# Reading a nanobody interface on 5-hydroxyisourate hydrolase

The surface this nanobody covers on 5-hydroxyisourate hydrolase, from Actinomycetes, is made of a short helix, neighboring strands and nearby loops. Prolines, alanines and a tryptophan lie there among acidic side chains.

Target sequence: MTPDQNASHSADQNAGRSTPATISTHVLDAALGRPAADLPLTLTDPDGTAHPLSTDADGRARLPDGAAPGIWTLTFETGPWFAAQDRATFYPSIEVCFEVVAGEHHHVALLLSPFAYTTYRGS

Starting nanobody: QLQLVESGGGLVQAGGSMRLSCAASGTIEGALMGWHRQAPGKQRELVAKILTGITMYDDSVKGRFTISRDNTKNTVYLQMNSLKVEDTAVYYCAATVFRYGPKTYWGQGTQVTVSS

Backbone model:
Amino acid sequence: MTPDQNASHSADQNAGRSTPATISTHVLDAALGRPAADLPLTLTDPDGTAHPLSTDADGRARLPDGAAPGIWTLTFETGPWFAAQDRATFYPSIEVCFEVVAGEHHHVALLLSPFAYTTYRGS
Amino acid sequence: QLQLVESGGGLVQAGGSMRLSCAASGTIEGALMGWHRQAPGKQRELVAKILTGITMYDDSVKGRFTISRDNTKNTVYLQMNSLKVEDTAVYYCAATVFRYGPKTYWGQGTQVTVSS
Repeated sequence: MTPDQNASHSADQNAGRSTPATISTHVLDAALGRPAADLPLTLTDPDGTAHPLSTDADGRARLPDGAAPGIWTLTFETGPWFAAQDRATFYPSIEVCFEVVAGEHHHVALLLSPFAYTTYRGS
Repeated sequence: QLQLVESGGGLVQAGGSMRLSCAASGTIEGALMGWHRQAPGKQRELVAKILTGITMYDDSVKGRFTISRDNTKNTVYLQMNSLKVEDTAVYYCAATVFRYGPKTYWGQGTQVTVSS
């Protein structure tokens, strides 16, 4: 066994172009069959910093800058969103924890109903 | 603890217009913001609420009142047009946060008096 397997891979070998990781989401109101527009979101990065967003008219949001690799959490503020519409929900919020890998796109999809949801990695 | 301060109230003639402002001590992004009013001898009632671009109005004010927000100033507005004597009340700003169960923060209120 070799205790000095510190493979110090030089950053110079990767000093060429690199593709930053990216994050997006798409939210469908599955009960009404339409995009979930104007839904407040928060992306929490691996350092614990919050990045507030909201979905557009098509129910979509995208982190505007590249994402650091590591563990992220996407929080959907479903409580206020349903309350603004006078609709009851079981979910005051929905949190989806996922891993961001350098150079990849991470699409976190949400099918949202007042009392059920489905999330999956899309494209 | 979120603090809310209303301003812009006062005396106005029926048919007139007035704009109320509510300045928050912190971010209102993600909060359900609203205006409520309480006329003498009546219970406090919802007038309008807003979350992001979603708005909802009590039927008595639809078409006359407009709620809006400016997140960069942490401020919510109520534009009141075509005012009626029946709109006379103390107007309260409210912010509801849902993260740890719903909790509503209230301002101290601003008096609106509509004279005939």

Every structure and effect described here comes from computer prediction, not from measurement. Residues are numbered sequentially along each chain, without an antibody numbering scheme. Each variant is made from and compared with the baseline, the best design so far.

## F to S at position 98

In the binder's CDR3 loop, F98 rests on target helix residues G79, P80 and A83. What happens with serine there?

The variant is predicted to bind far more weakly. It cannot be placed reliably on the target, perhaps because serine is too small to cover the helix as the ring does.

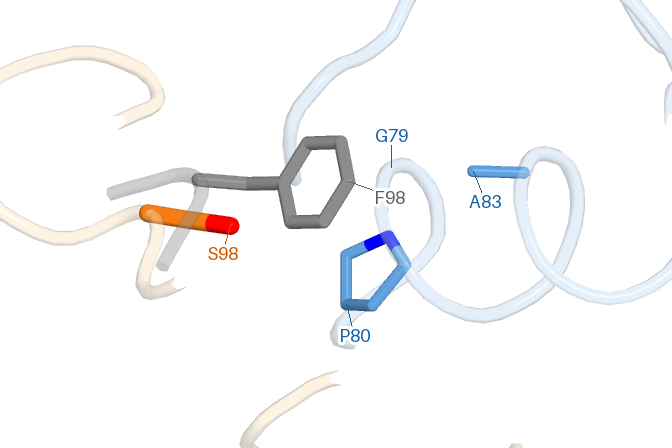
F to S at position 98, overlaid on the baseline pose, with the old side chain gray, the new one orange and target G79, P80 and A83 blue. Each close-up shows one of several predicted models, with close polar atoms joined by dashes; only those that persist from model to model count as bonds in the text.

## F to Q at position 98

How does glutamine fare in place of binder F98, against the same helix residues?

It comes out far behind in the prediction, with no dependable binding arrangement. A flexible, polar amide is probably a poor substitute for a broad nonpolar face.

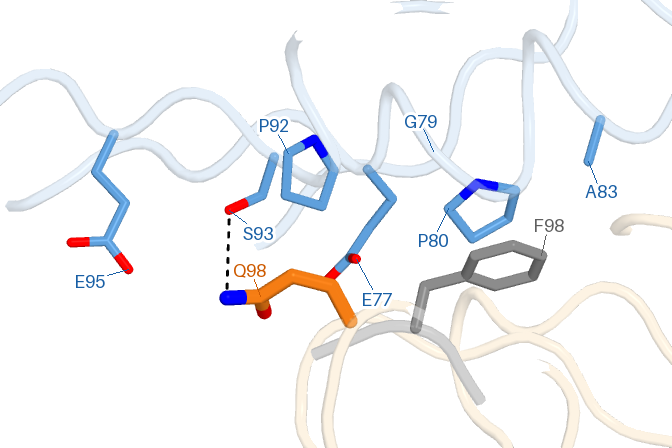
F to Q at position 98, near target G79, P80 and A83.

## F to R at position 98 and R to D at position 99

Binder F98 lies on the helix, and its neighbor R99 forms a salt bridge with target E95. What if they become arginine and aspartate?

The pair is expected to reduce affinity. R98 touches target S93 and forms a salt bridge with E77, while D99 finds no lasting partner. The binder shifts: its K49 moves a backbone hydrogen bond from target A83 to A84, and its I54 and M56 leave target A84 and Q85, respectively. Either mutation could be responsible.

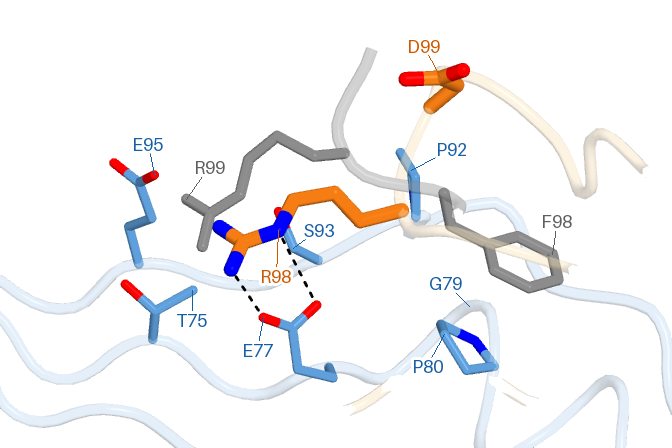
F to R at position 98 and R to D at position 99, with target E77, P80, S93 and E95.

## K to N at position 49

Binder K49, in CDR2, hydrogen bonds to the target's A83 backbone, touches A84 and forms a salt bridge with D86. What does asparagine do here?

Predicted binding is much weaker, and the nanobody's placement becomes uncertain. Asparagine likely lacks the reach and charge that suit the end of this helix.

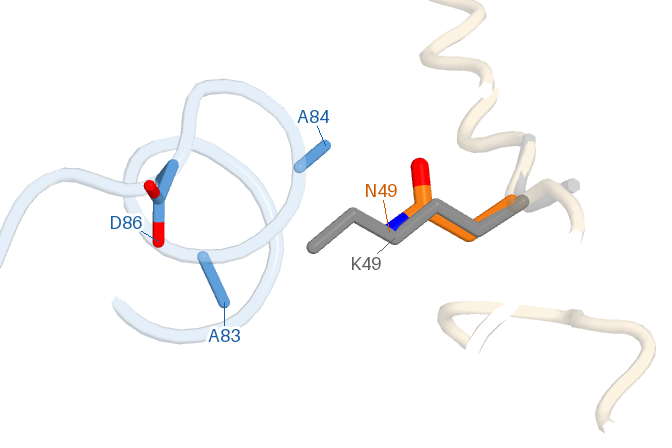
K to N at position 49, beside target A83, A84 and D86.

## K to Y at position 49

What if tyrosine replaces binder K49 next to target A83, A84 and D86?

A large reduction in affinity is expected, and no reliable complex emerges. Tyrosine is long but uncharged, so both replacements suggest that lysine's positive tip matters.

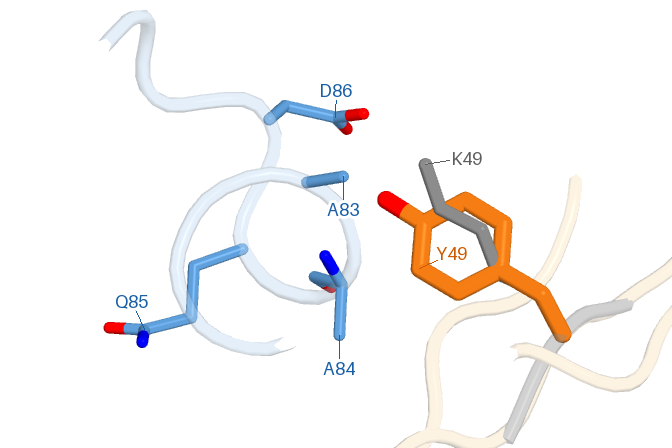
K to Y at position 49, overlaid on the baseline pose by target A83, A84 and D86.

## M to K at position 56

Binder M56, in CDR2, leans against target Q85 and D86. How does lysine compare?

This variant is predicted to bind more tightly and becomes the baseline. K56 forms a salt bridge with target D86, although the bridge from binder R99 to target E95 drops out. A positive charge plausibly suits this acidic loop better than neutral methionine.

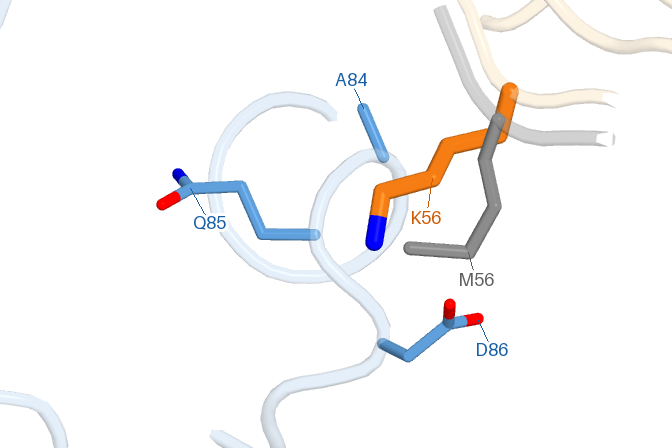
M to K at position 56, with target A84, Q85 and D86.

## I to K at position 54

In this baseline, binder I54 of CDR2 sits against target D38 and A84. What follows from a lysine there?

The variant falls far behind in the prediction. K54 makes no persistent contact, even with the acidic target D38 nearby. The site appears to depend on nonpolar packing more than on charge pairing.

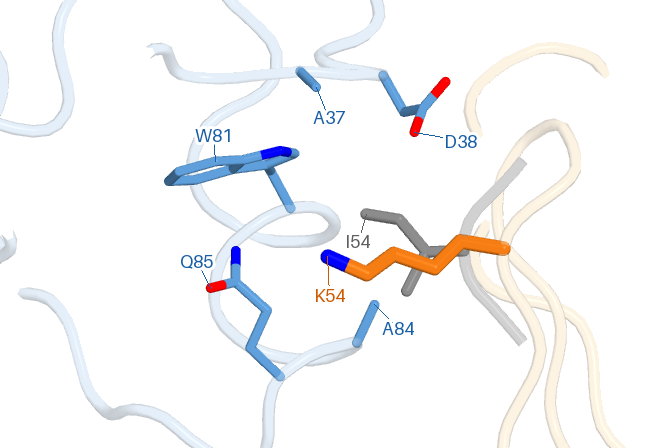
I to K at position 54, near target D38, W81 and A84.

## F to S at position 98, alongside K56

Binder F98 still covers target G79, P80 and A83. How does serine fare now that the binder carries K56?

The mutation is again expected to reduce affinity sharply, and it leaves the binding position unresolved. K56 apparently cannot make up for the missing ring.

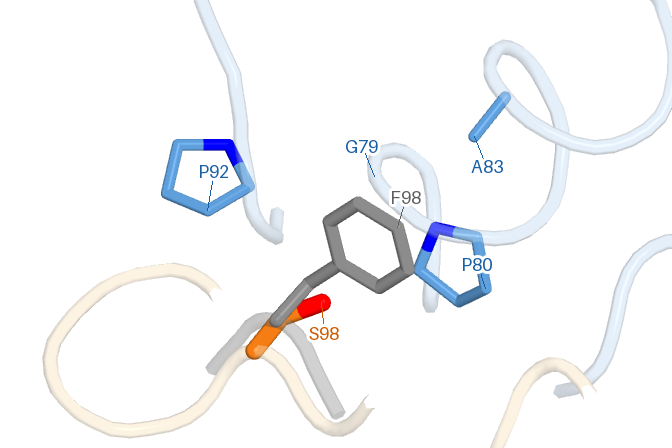
F to S at position 98, overlaid on the baseline pose by target G79, P80, A83 and P92.

## I to A at position 54

What if binder I54, which touches target D38 and A84, becomes alanine?

Much weaker binding is predicted. Binder A54 still meets target D38 but no longer reaches A84. Together with the lysine result, this suggests a need for both bulk and nonpolar character.

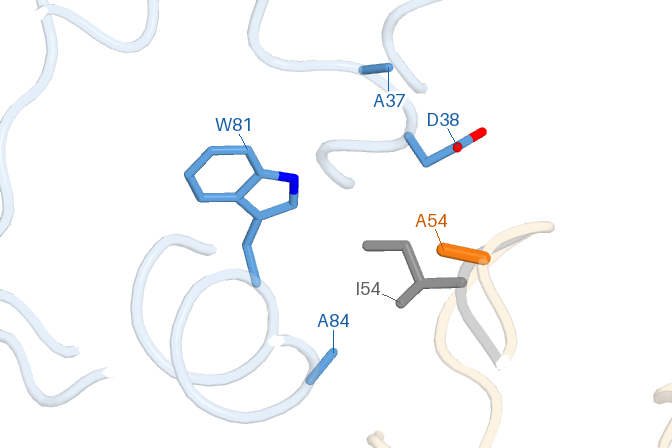
I to A at position 54, with target D38, W81 and A84.

## A to I at position 31

Binder A31, in CDR1, has no regular contact with the target. What is the effect of isoleucine?

It comes out ahead in the prediction and joins K56 in the baseline. I31 has no regular target contact either, so the contacts do not explain the gain. An effect on the loop's shape is one possibility.

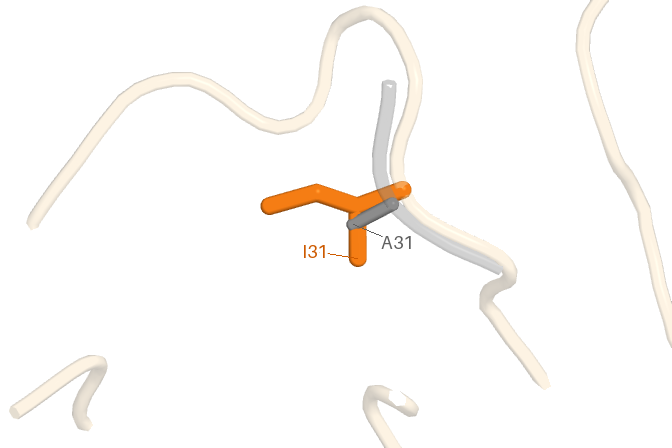
A to I at position 31, with no target residue near enough to show.

## G to I at position 30 and F to S at position 98

Binder G30 grazes target P40 and P80, while binder F98 lies on the helix. How do isoleucine and serine fare together?

They are expected to reduce affinity greatly, and the complex has no trustworthy arrangement. Serine at position 98 is already costly alone, so the effect of I30 stays unknown.

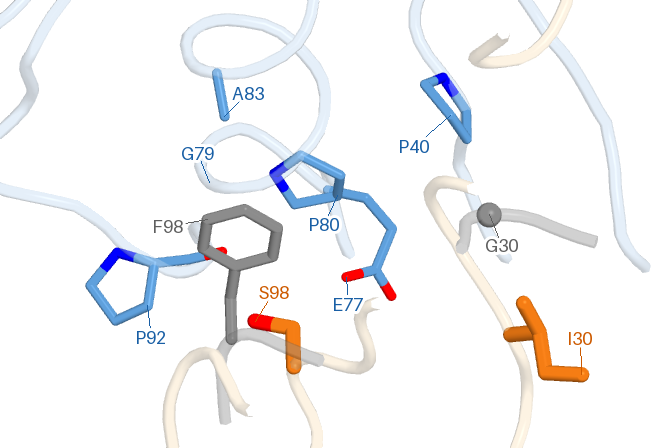
G to I at position 30 and F to S at position 98, overlaid on the baseline pose near target P40, P80 and A83.

## F to N at position 98

What happens when asparagine takes the place of binder F98 on target G79, P80 and A83?

The prediction puts it far behind. N98 hydrogen bonds to the target's G79 backbone and touches G79 and P80, but loses A83. The polar bond seemingly cannot repay the loss of the ring's packing.

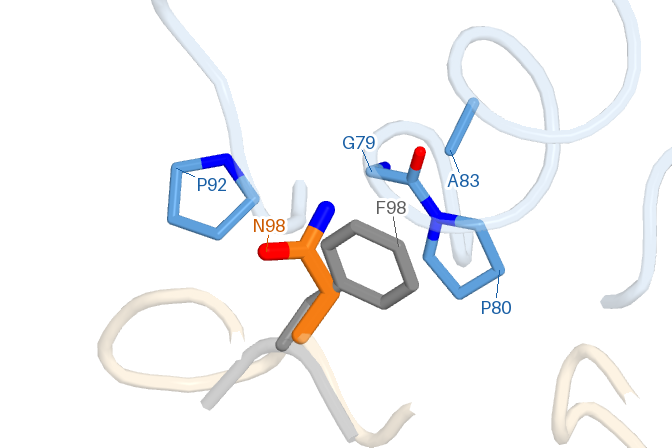
F to N at position 98, beside target G79, P80 and A83.

## G to R at position 30 and L to D at position 51

Binder G30 skims target P40 and P80, and binder L51 nestles among target P40, P80, W81 and A84. What do arginine and aspartate bring?

The variant is predicted to bind far more weakly and has no clear placement. Burying a negative charge in the nonpolar patch is a likely cause, though neither mutation is tested alone.

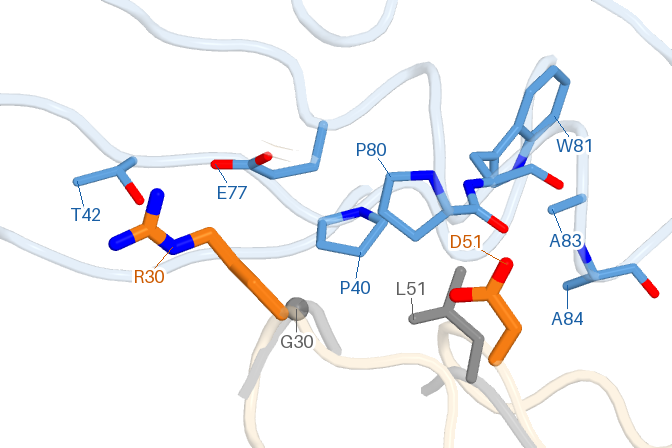
G to R at position 30 and L to D at position 51, overlaid on the baseline pose by target P40, P80, W81 and A84.

## G to R at position 30 and I to V at position 54

Binder G30 lightly brushes target P40 and P80, and binder I54 meets target D38 and A84. What if they become arginine and valine?

Expected affinity drops steeply. R30 lies against target P40, L41 and P52, hydrogen bonding to T42 and the backbones of L41 and L53. V54 keeps only target D38, while binder E29 and T52 lose their packing on target P52 and D38, respectively. Arginine may crowd its neighbors, or valine may be too short; the pair cannot separate these explanations.

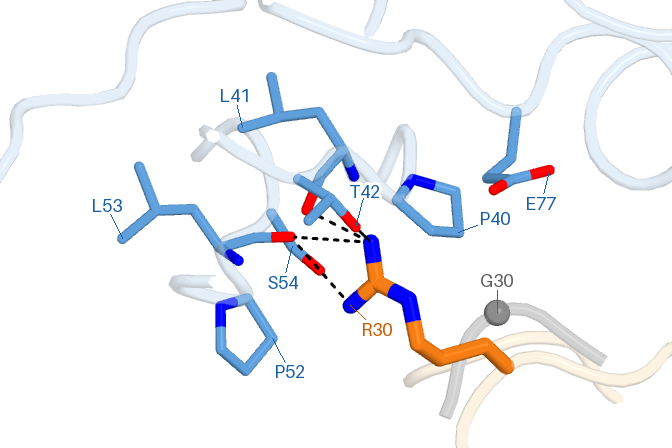
G to R at position 30, with target P40, L41, T42, P52 and L53.

## E to F at position 29 and P to E at position 102

Binder E29, in CDR1, touches target P52, while binder P102, in CDR3, has no stable target contact. How do phenylalanine and glutamate compare?

The pair is expected to enhance affinity, and both mutations enter the baseline. F29 spreads over target P40, L41, P52 and L53, whereas E102 gains no steady partner. The ring's fit to these nonpolar strand residues is a plausible reason, but E102 may also contribute.

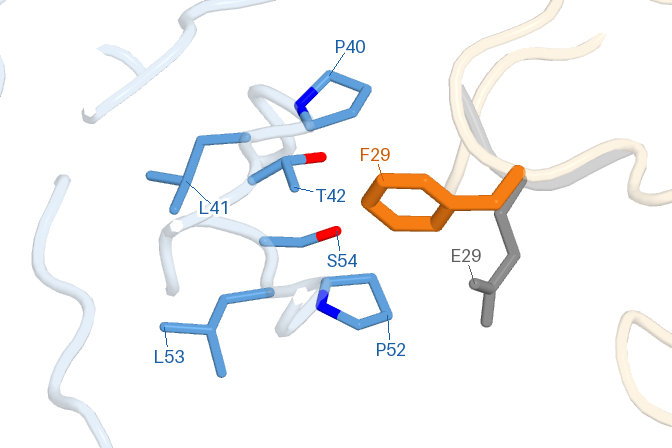
E to F at position 29, near target P40, L41, P52 and L53.

## F to R at position 98

Binder F98 now contacts target P92 as well as G79, P80 and A83. What does arginine do as a single mutation?

It comes out behind in the prediction. R98 touches only target G79, and the bridge from binder R99 to target E95, present again in this baseline, is lost. Reduced helix coverage probably accounts for the decline. The contacts do not explain why it is milder than with serine, glutamine or asparagine on earlier baselines.

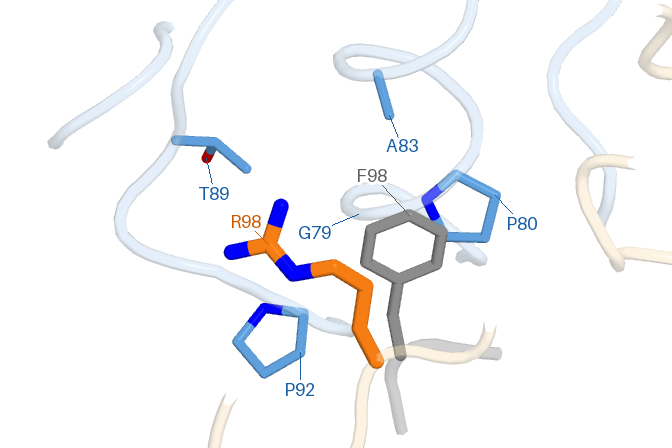
F to R at position 98, with target G79, P80, A83 and P92.

## L to Y at position 32

Binder L32, in CDR1, rests on target A83 and A84. What happens with tyrosine?

Binding is predicted to be much weaker. Y32 touches the same alanines, but binder K49 loses its hold on target A83, A84 and D86. Salt bridges appear from binder K56 to target D86 and from binder R99 to target E77. The larger ring may displace K49, at a cost these bridges do not cover.

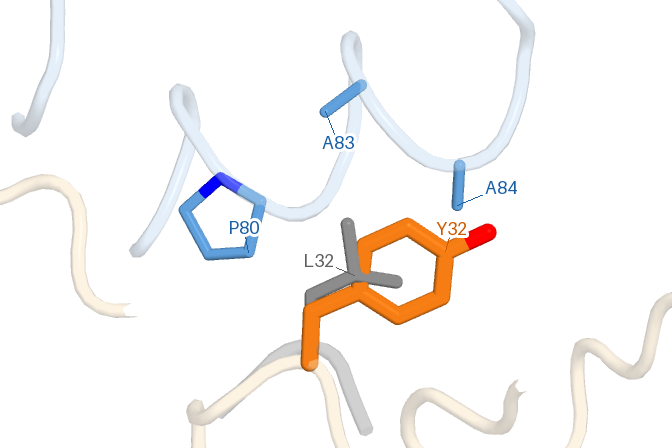
L to Y at position 32, beside target P80, A83 and A84.

## Y to G at position 100

Binder Y100, in CDR3, makes no sustained target contact. What if it becomes glycine?

Predicted affinity is essentially unchanged, and the baseline keeps tyrosine. G100 also lacks a lasting contact, though binder R99 now touches target S93. This ring seems to add little to the interface.

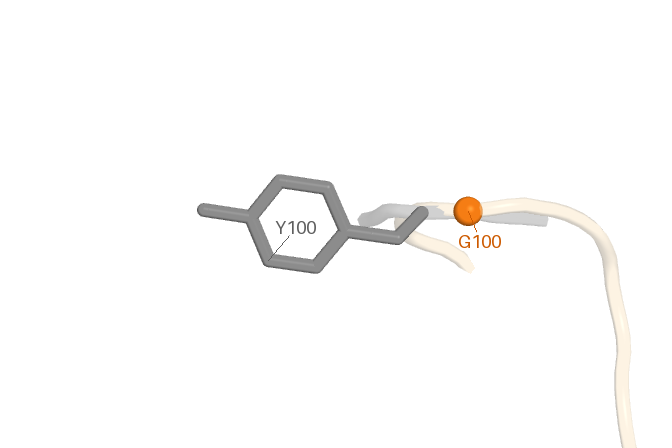
Y to G at position 100, with no target residue close enough to draw.

## The resulting design and what the target favors

The best design carries E to F at position 29, A to I at position 31, M to K at position 56 and P to E at position 102. It is predicted to bind far more tightly than the start, and its interface is modelled with confidence.

Final nanobody: QLQLVESGGGLVQAGGSMRLSCAASGTIFGILMGWHRQAPGKQRELVAKILTGITKYDDSVKGRFTISRDNTKNTVYLQMNSLKVEDTAVYYCAATVFRYGEKTYWGQGTQVTVSS

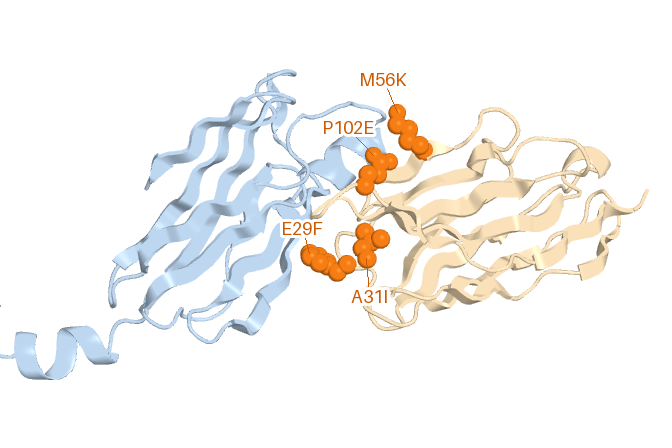
The final complex, with the target pale blue, the binder pale orange and side chains that differ from the start as orange spheres.

The predictions favor nonpolar coverage of the target helix and adjacent strands. On the binder, that means phenylalanine at position 98, leucine at 32 and isoleucine at 54, with L51 set among target P40, P80, W81 and A84. Binder F29 extends the coverage along the strands, though its support comes from a paired mutation. Binder I31 is favored without a direct contact to explain it.

Around this patch, the predictions favor specific polar partners. Binder K49 engages the helix end and target D86, binder T52 hydrogen bonds to the target's D38 backbone, and binder R99 pairs with target E95. Lysine is also preferred at binder position 56, although its salt bridge is absent from the final model.

They argue against polar or charged replacements for binder F98, uncharged ones for K49, a small or charged residue at 54, tyrosine at 32 and, less certainly, aspartate at 51. Added hydrogen bonds and salt bridges do not raise predicted affinity in variants that give up their hold on the helix.